Minibinder substitutions against an aminoacyl-tRNA synthetase anticodon-binding domain

The target is an aminoacyl-tRNA synthetase class I anticodon-binding domain-containing protein from an Actinomycetes bacterium, and the sequence used may be just one domain of it.

Target sequence: MARSILQPVPVALPPEAQPTLTRFVELEASGLEPRALVRELKAVGGDLKALRLALTGTDRGPELWTVIAALPREEALRRVGAAL

The starting design is a 94-residue minibinder with this sequence: SRRLEEILLRVFGTIFSAAKRARDIDEARGLVDVASVIIEKLLANPSASPEEVERLDRIVRALARAKDYREYRRTMRRLAPEFERLIEEALRRA

The two are predicted to dock like this:
């Protein structure tokens, strides 16, 4: 089943999203579990709407940690990297 | 933009570090795919040095051609020092 989660059209997010996306890459690549990862991003005032857009192409849906948990780590990293 | 170039290079370093620690060929290939996305964005960035990005891209392509995990690890061991030097040099200029 190819790409069962929505895939955004590759459109650059505003530069203001870049710190959140960069931090996501660091935390996800290090293997931090999804709930802790979202908690960390919230603690620093991260733009979680931008992250959701990067991961799914939509600004609505299930809790963000469940989206992160459902994606293979490398696919989540690929989507967020493409959104930088 | 030079700010975006710096971000992409730091993310590339993060991804490469994870690729060095990959435990099997499937994980390795997934991380190399991420590295390829970063290469594409660097090639599209006018601030980035085309020569430096092409050298990084050659390393990524060599890792991508590995047929199995043993070949991947051998290639990574051979090329990782060059990658790390290139990233450091590029970040210094960015």
């Amino acid at each position: 089943m190819a790409r069962s989660i929505l895939q955004p059209v590759p459109v650059a997010l505003p530069p203001e999203a870049q710190p959140t996306l960069t931090r996501f890459v660091e935390l996800e690549a290090s293997g931090l579990e999804p709930r802790a990862l979202v908690r960390e991003l919230k603690a620093v005032g991260g733009d979680l709407k931008a992250l959701r857009l990067a991961l799914t192409g939509t600004d609505r849906g299930p809790e963000l940690w469940t989206v992160i948990a459902a994606l293979p780590r490398e696919e989540a990293l690929r989507r967020v990297g493409a959104a930088l | 933009s030079r700010r975006l170039e710096e971000i992409l290079l730091r993310v590339f370093g993060t991804i490469f570090s994870a690729a060095k620690r990959a435990r099997d060929i499937d994980e390795a290939r997934g991380l190399v795919d991420v590295a390829s996305v970063i290469i594409e964005k660097l090639l599209a960035n006018p601030s980035a040095s085309p020569e430096e990005v092409e050298r990084l891209d050659r390393i990524v392509r060599a890792l991508a051609r590995a047929k199995d995990y043993r070949e991947y690890r051998r290639t990574m061991r051979r090329l990782a020092p060059e990658f790390e030097r290139l990233i450091e040099e590029a970040l210094r200029r960015a």

The site on the target is mostly helical. Gln18, Thr22, Val25 and Ala29 form one stretch, and Arg73, Glu74, Leu77, Arg78, Gly81 and Ala82 another, with Ala12 and Leu84 in loops. The binder faces it with its first two helices.

All structures here are computed, and every gain, loss or tie is likewise an estimate and not a measurement. Each round modifies the reference, meaning the best design so far, and is compared with it. Substitutions are always in the binder.

Round 1 builds V34S+V37W from the starting design. In the binder's second helix, Val34 packs against the target's Glu74, Leu77 and Arg78, and Val37 against Arg78 and Ala82. The variant is predicted to be much the weaker binder. It has no reliable pose from which to read new contacts. Serine gives up nonpolar surface and tryptophan may be too bulky, but their effects cannot be separated.

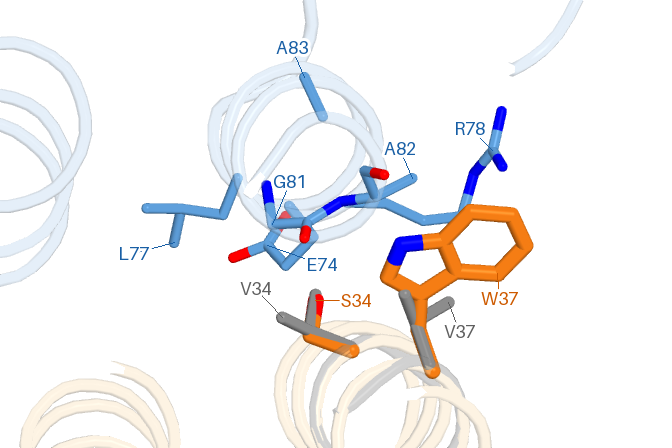
V34S+V37W laid onto the earlier pose near target Glu74, Leu77, Arg78 and Ala82, with old side chains gray, new ones orange and target residues blue. In every panel, a dashed line is a polar contact in that particular model; only those that persist from model to model count as bonds in the text.

Round 2 considers I39V, at a second-helix position with no steady target contact. Predicted affinity is raised, and the variant becomes the reference. Val39 makes no steady contact either, so the contacts do not explain the gain.

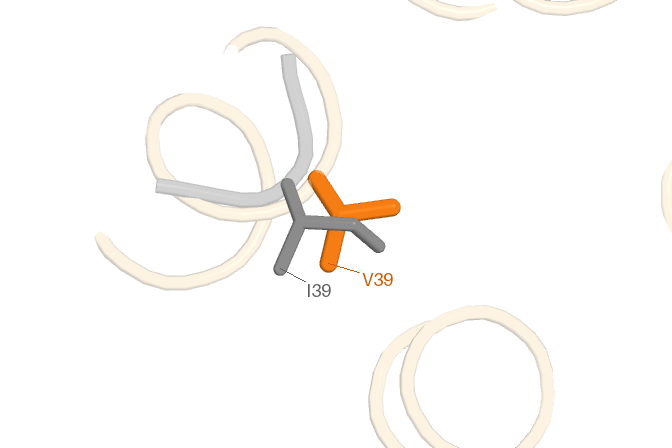
I39V, with no target residue close enough to be drawn.

Round 3 tries A18R in the first helix, where Ala18 only grazes the target's Ala29. For predicted binding, the substitution is detrimental. Arg18 hydrogen-bonds to the Ala29 backbone but brings its positive charge close to the target's Arg73. Binder Glu27 loses its salt bridge to Arg73, and Val34 its packing on Glu74. Repulsion and these losses probably outweigh the new bond.

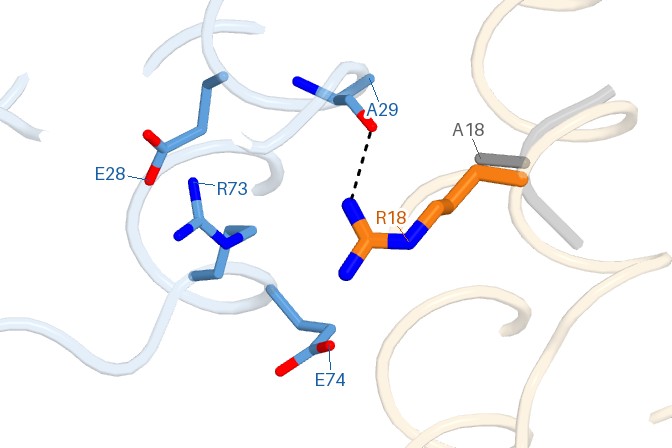
A18R with target Glu28, Ala29, Arg73 and Glu74.

Round 4 makes L31Q in the second helix, replacing a leucine that rests on the target's Glu74. The substitution strongly disfavors binding in the model. No dependable pose emerges. A likely reading is that this position needs a substantial hydrophobic surface, which a polar amide supplies poorly.

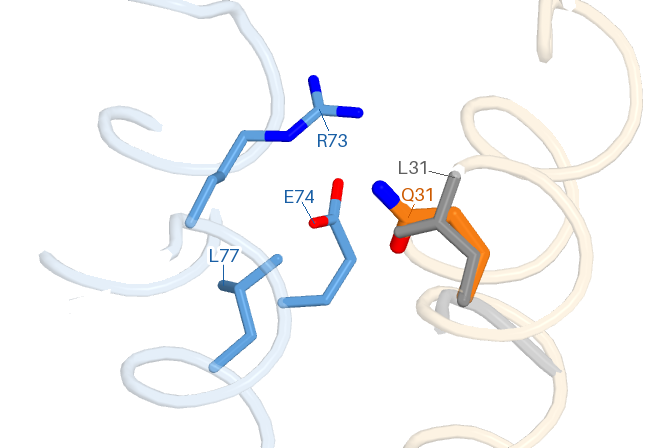
L31Q laid onto the earlier pose, with target Arg73, Glu74 and Leu77.

Round 5 builds A18L from the reference, again replacing the alanine that brushes target Ala29. The variant is predicted to be the stronger binder and becomes the reference. Leu18 packs properly against Ala29, although binder Ile15 loses its contact with Val25. Leucine appears to bridge the gap without placing a charge near Arg73, as arginine does.

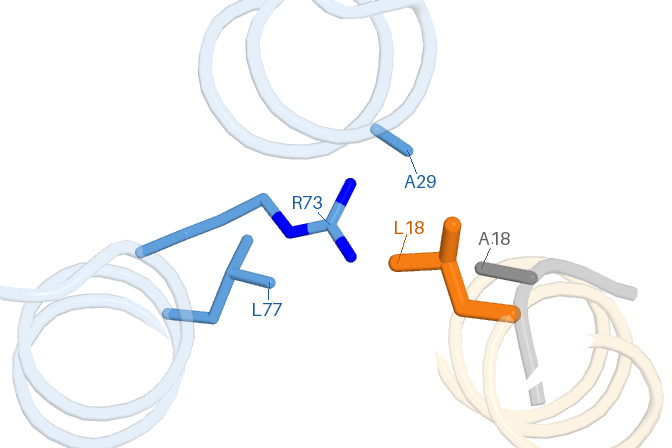
A18L with target Ala29, Arg73 and Leu77.

Round 6 considers R21N, at a first-helix arginine that makes only glancing contact with target Ala29. Predicted affinity stays about the same, and the reference is kept. Asn21 has no steady target contact, which suggests that the arginine's light touch contributes little.

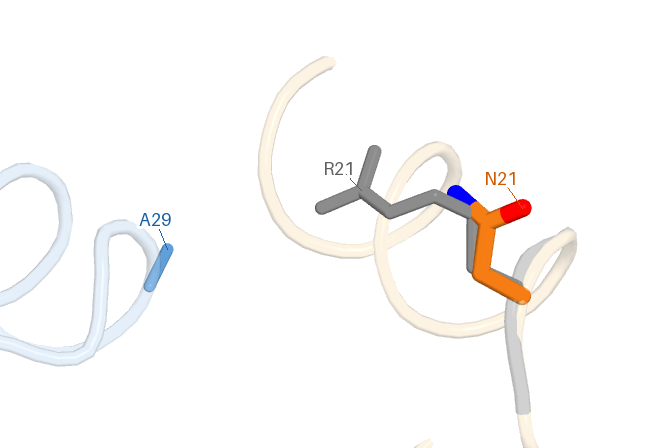
R21N with target Ala29.

Round 7 tests L4R near the start of the first helix, where Leu4 lightly touches the target's Gln18 and Leu84. The computed effect on binding is detrimental. Arg4 gains a hydrogen bond to the Leu84 backbone, while binder Ile7 stops packing on that residue. As in round 3, a new backbone bond seems not to pay for the contact lost nearby.

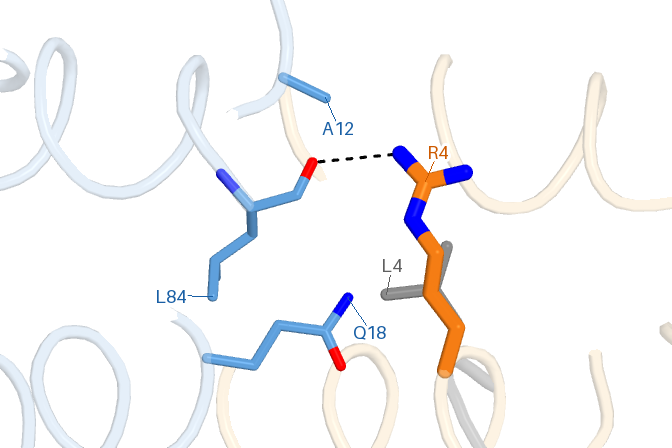
L4R with target Ala12, Gln18 and Leu84.

Round 8 makes V37A, shortening the valine that lies against target Arg78 and Ala82. This is predicted to disfavor binding heavily. Ala37 has no steady target contact, and neighboring Ile38 loses its packing on Gly81. The valine's branched side chain probably helps seat this part of the second helix, and a methyl group cannot reach far enough.

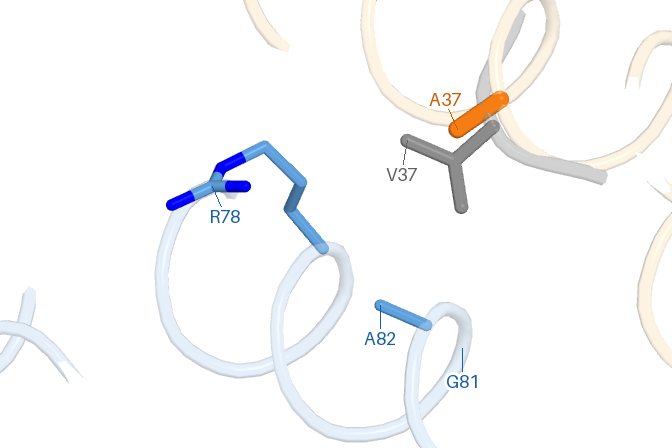
V37A with target Arg78, Gly81 and Ala82.

Round 9 builds L18V from the reference, whose Leu18 packs on target Ala29. The variant is expected to be the weaker binder. Val18 still meets Ala29, but binder Lys41, far along the interface, no longer packs on Leu84. The shorter side chain may change how the binder sits, and valine is also less suited to a helix than leucine.

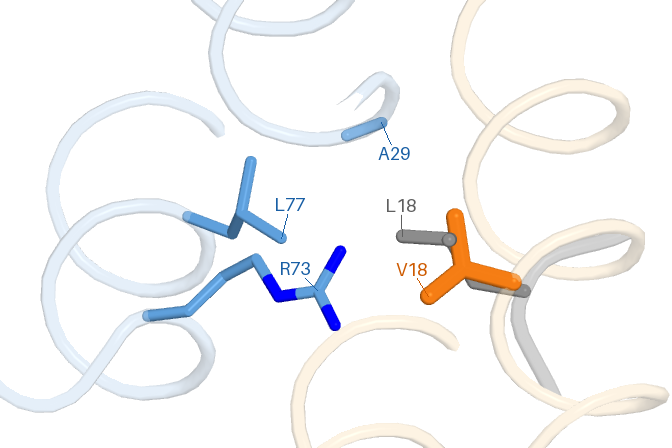
L18V with target Ala29, Arg73 and Leu77.

Round 10 considers R10L in the first helix. In the reference, Arg10 forms a salt bridge with the target's Glu26. Predicted affinity is sharply lowered. Leu10 finds no steady contact and the pose shifts, so the charge pair may help hold the binder in register.

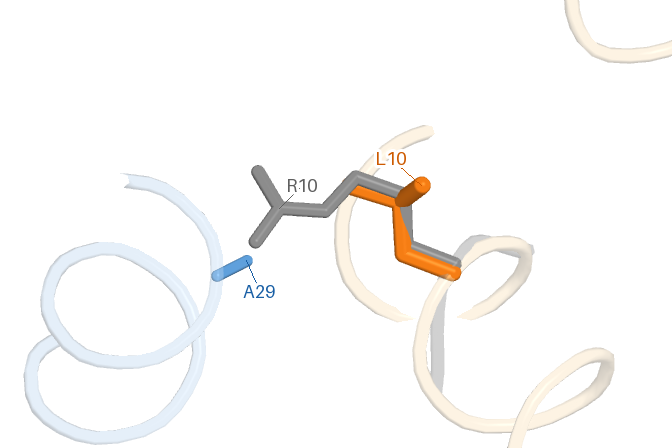
R10L with target Ala29, the old binder laid onto the new pose.

Round 11 tries F12L, at a first-helix position without steady target contact. The substitution is computed to be beneficial for binding, and the variant becomes the reference. Leu12 also lacks a steady contact. An effect on the binder's own packing is possible, but the interface offers no explanation.

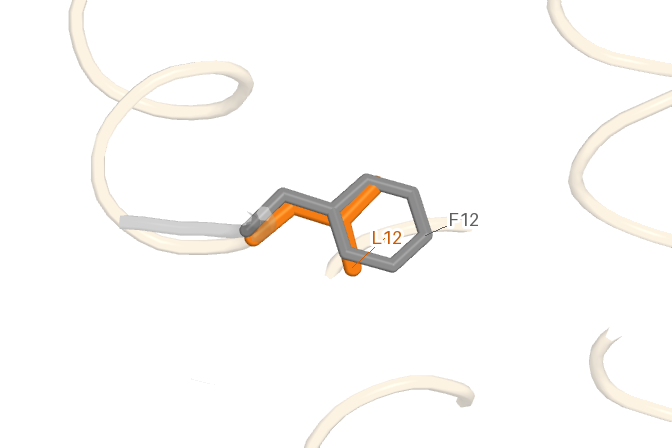
F12L, with no target residue near enough to be shown.

Round 12 combines L31Y+V34A. In the reference, Leu31 packs on target Glu74, and Val34 on Leu77 and Arg78. The pair favors binding in the model, and this variant becomes the reference. Tyr31 covers both Arg73 and Glu74, Ala34 touches only Arg78, and binder Leu18 gains contact with Arg73. Binder Glu27 loses its salt bridge to Arg73 but also its unfavorable closeness to Glu74. A broad ring can lie along the aliphatic parts of charged side chains, and the smaller residue a turn away may make room for it. Neither substitution is tested alone, so the credit belongs to the pair.

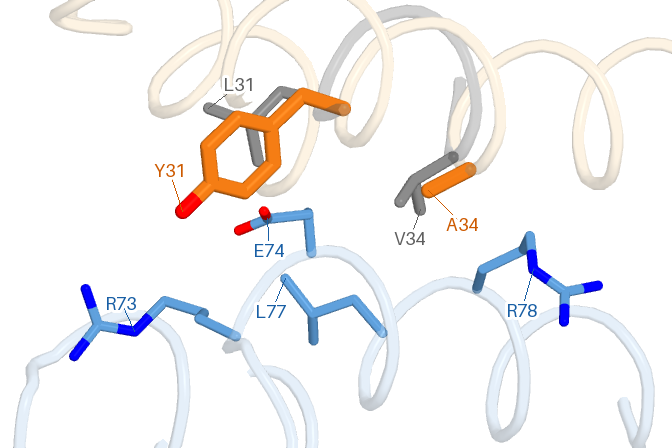
L31Y+V34A with target Arg73, Glu74, Leu77 and Arg78.

Round 13 builds I7T+I15W from the reference. Binder Ile7 packs on the target's Gln18 and Leu84, while Ile15 just reaches Leu77. The variant is predicted to be by far the weaker binder. Thr7 keeps only Leu84, and Trp15 spreads over Leu77, Arg78 and Gly81. More contact is not necessarily a better fit: the indole may crowd the interface, the threonine may cover too little, or both.

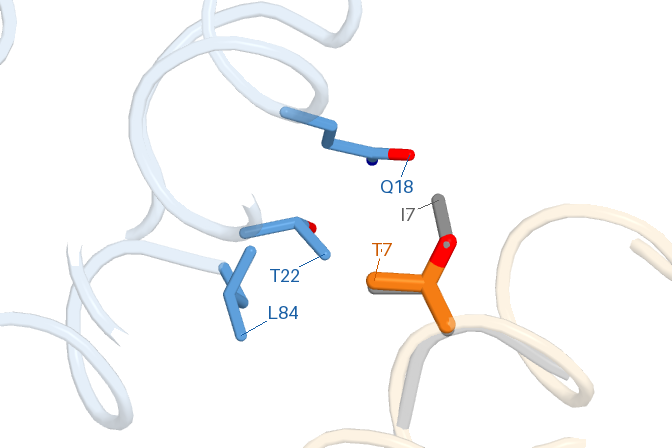
I7T with target Gln18, Thr22 and Leu84.

Round 14 considers I7L+K41Q. Ile7 sits on target Gln18 and Leu84, and Lys41, in the second helix, both packs on Ala82 and Leu84 and hydrogen-bonds to their backbone. Predicted affinity is greatly lowered. Leu7 trades Leu84 for Thr22, which binder Val11 now also touches, and Gln41 is left bonding to the Gly81 backbone. Both positions let go of Leu84, a plausible cause that cannot be assigned to either alone.

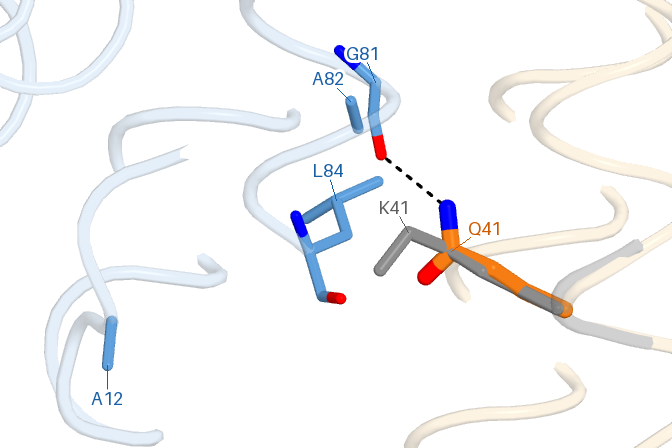
K41Q with target Ala12, Gly81, Ala82 and Leu84.

Round 15 pairs I7Q+Y31F, replacing the isoleucine on target Gln18 and Leu84 and the tyrosine on Arg73 and Glu74. Together they are detrimental to predicted binding. Gln7 keeps only Gln18, and Phe31 packs on Glu74 and Leu77. Binder Val11 gains Thr22 and Ala34 gains Leu77, but Leu18 loses Arg73. Reduced coverage of Leu84, of Arg73 or of both may be responsible.

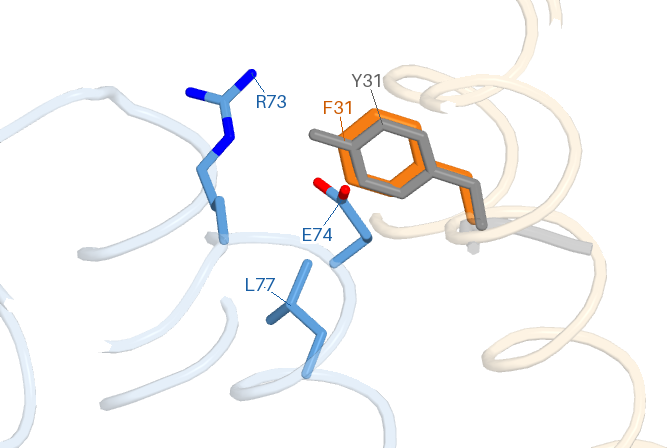
Y31F with target Arg73, Glu74 and Leu77.

Round 16 makes A34E, where the alanine packs on target Arg78. The substitution is predicted to disfavor binding strongly. Glu34 packs on Arg78 and forms a salt bridge with it, but the binder takes a different pose. A long, charged side chain probably does not fit the original arrangement, despite the complementary charge.

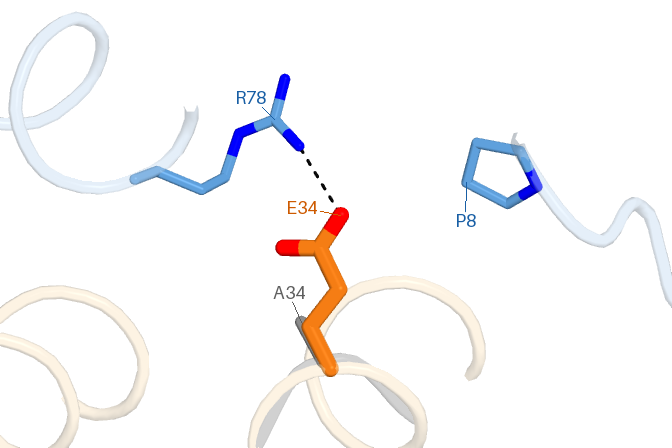
A34E with target Pro8 and Arg78, the old binder laid onto the new pose.

The best design overall comes from round 12 and carries F12L+A18L+L31Y+V34A+I39V. It is predicted to bind far better than the starting design, and its modelled interface is a confident one.

Final sequence: SRRLEEILLRVLGTIFSLAKRARDIDEARGYVDAASVIVEKLLANPSASPEEVERLDRIVRALARAKDYREYRRTMRRLAPEFERLIEEALRRA

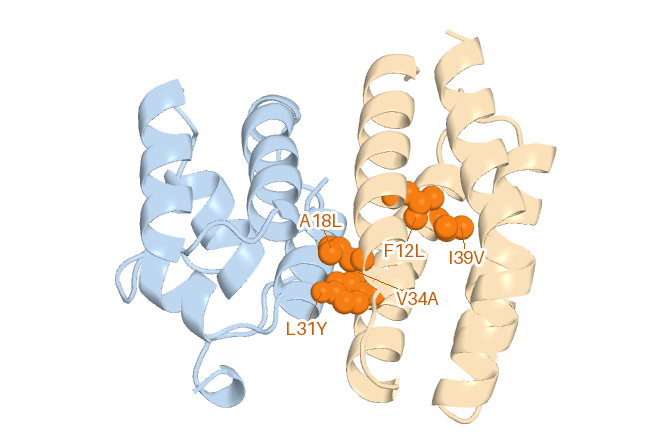
The final complex, with the target pale blue, the binder pale orange and the side chains that differ from the start as orange spheres.

The predictions favor a largely hydrophobic, closely fitted interface. On the binder's first helix, Ile7, Leu8, Val11 and Thr14 cover the target's Gln18, Val25 and Leu84. Position 18 does best with leucine against Ala29 and Arg73, ahead of alanine, valine and arginine. Arg10, which can pair with target Glu26, is worth keeping. On the second helix, the favored combination is tyrosine at 31 over Arg73 and Glu74 with alanine at 34 against Arg78. Val37 and Ile38 supply branched nonpolar side chains for Ala82 and Gly81, and Lys41 reaches the backbone of Ala82 and Leu84. The evidence for keeping Ile7 and Lys41 comes only from paired substitutions. Leu12 and Val39 are favored without any steady target contact.

The predictions argue against arginine at binder positions 4 and 18, glutamine at 31, glutamate at 34 and alanine at 37. Tryptophan at 15 or 37 is suspect, though each is seen only alongside another substitution. A new hydrogen bond or salt bridge is no assurance of a predicted gain on this target when it costs existing packing or changes the pose.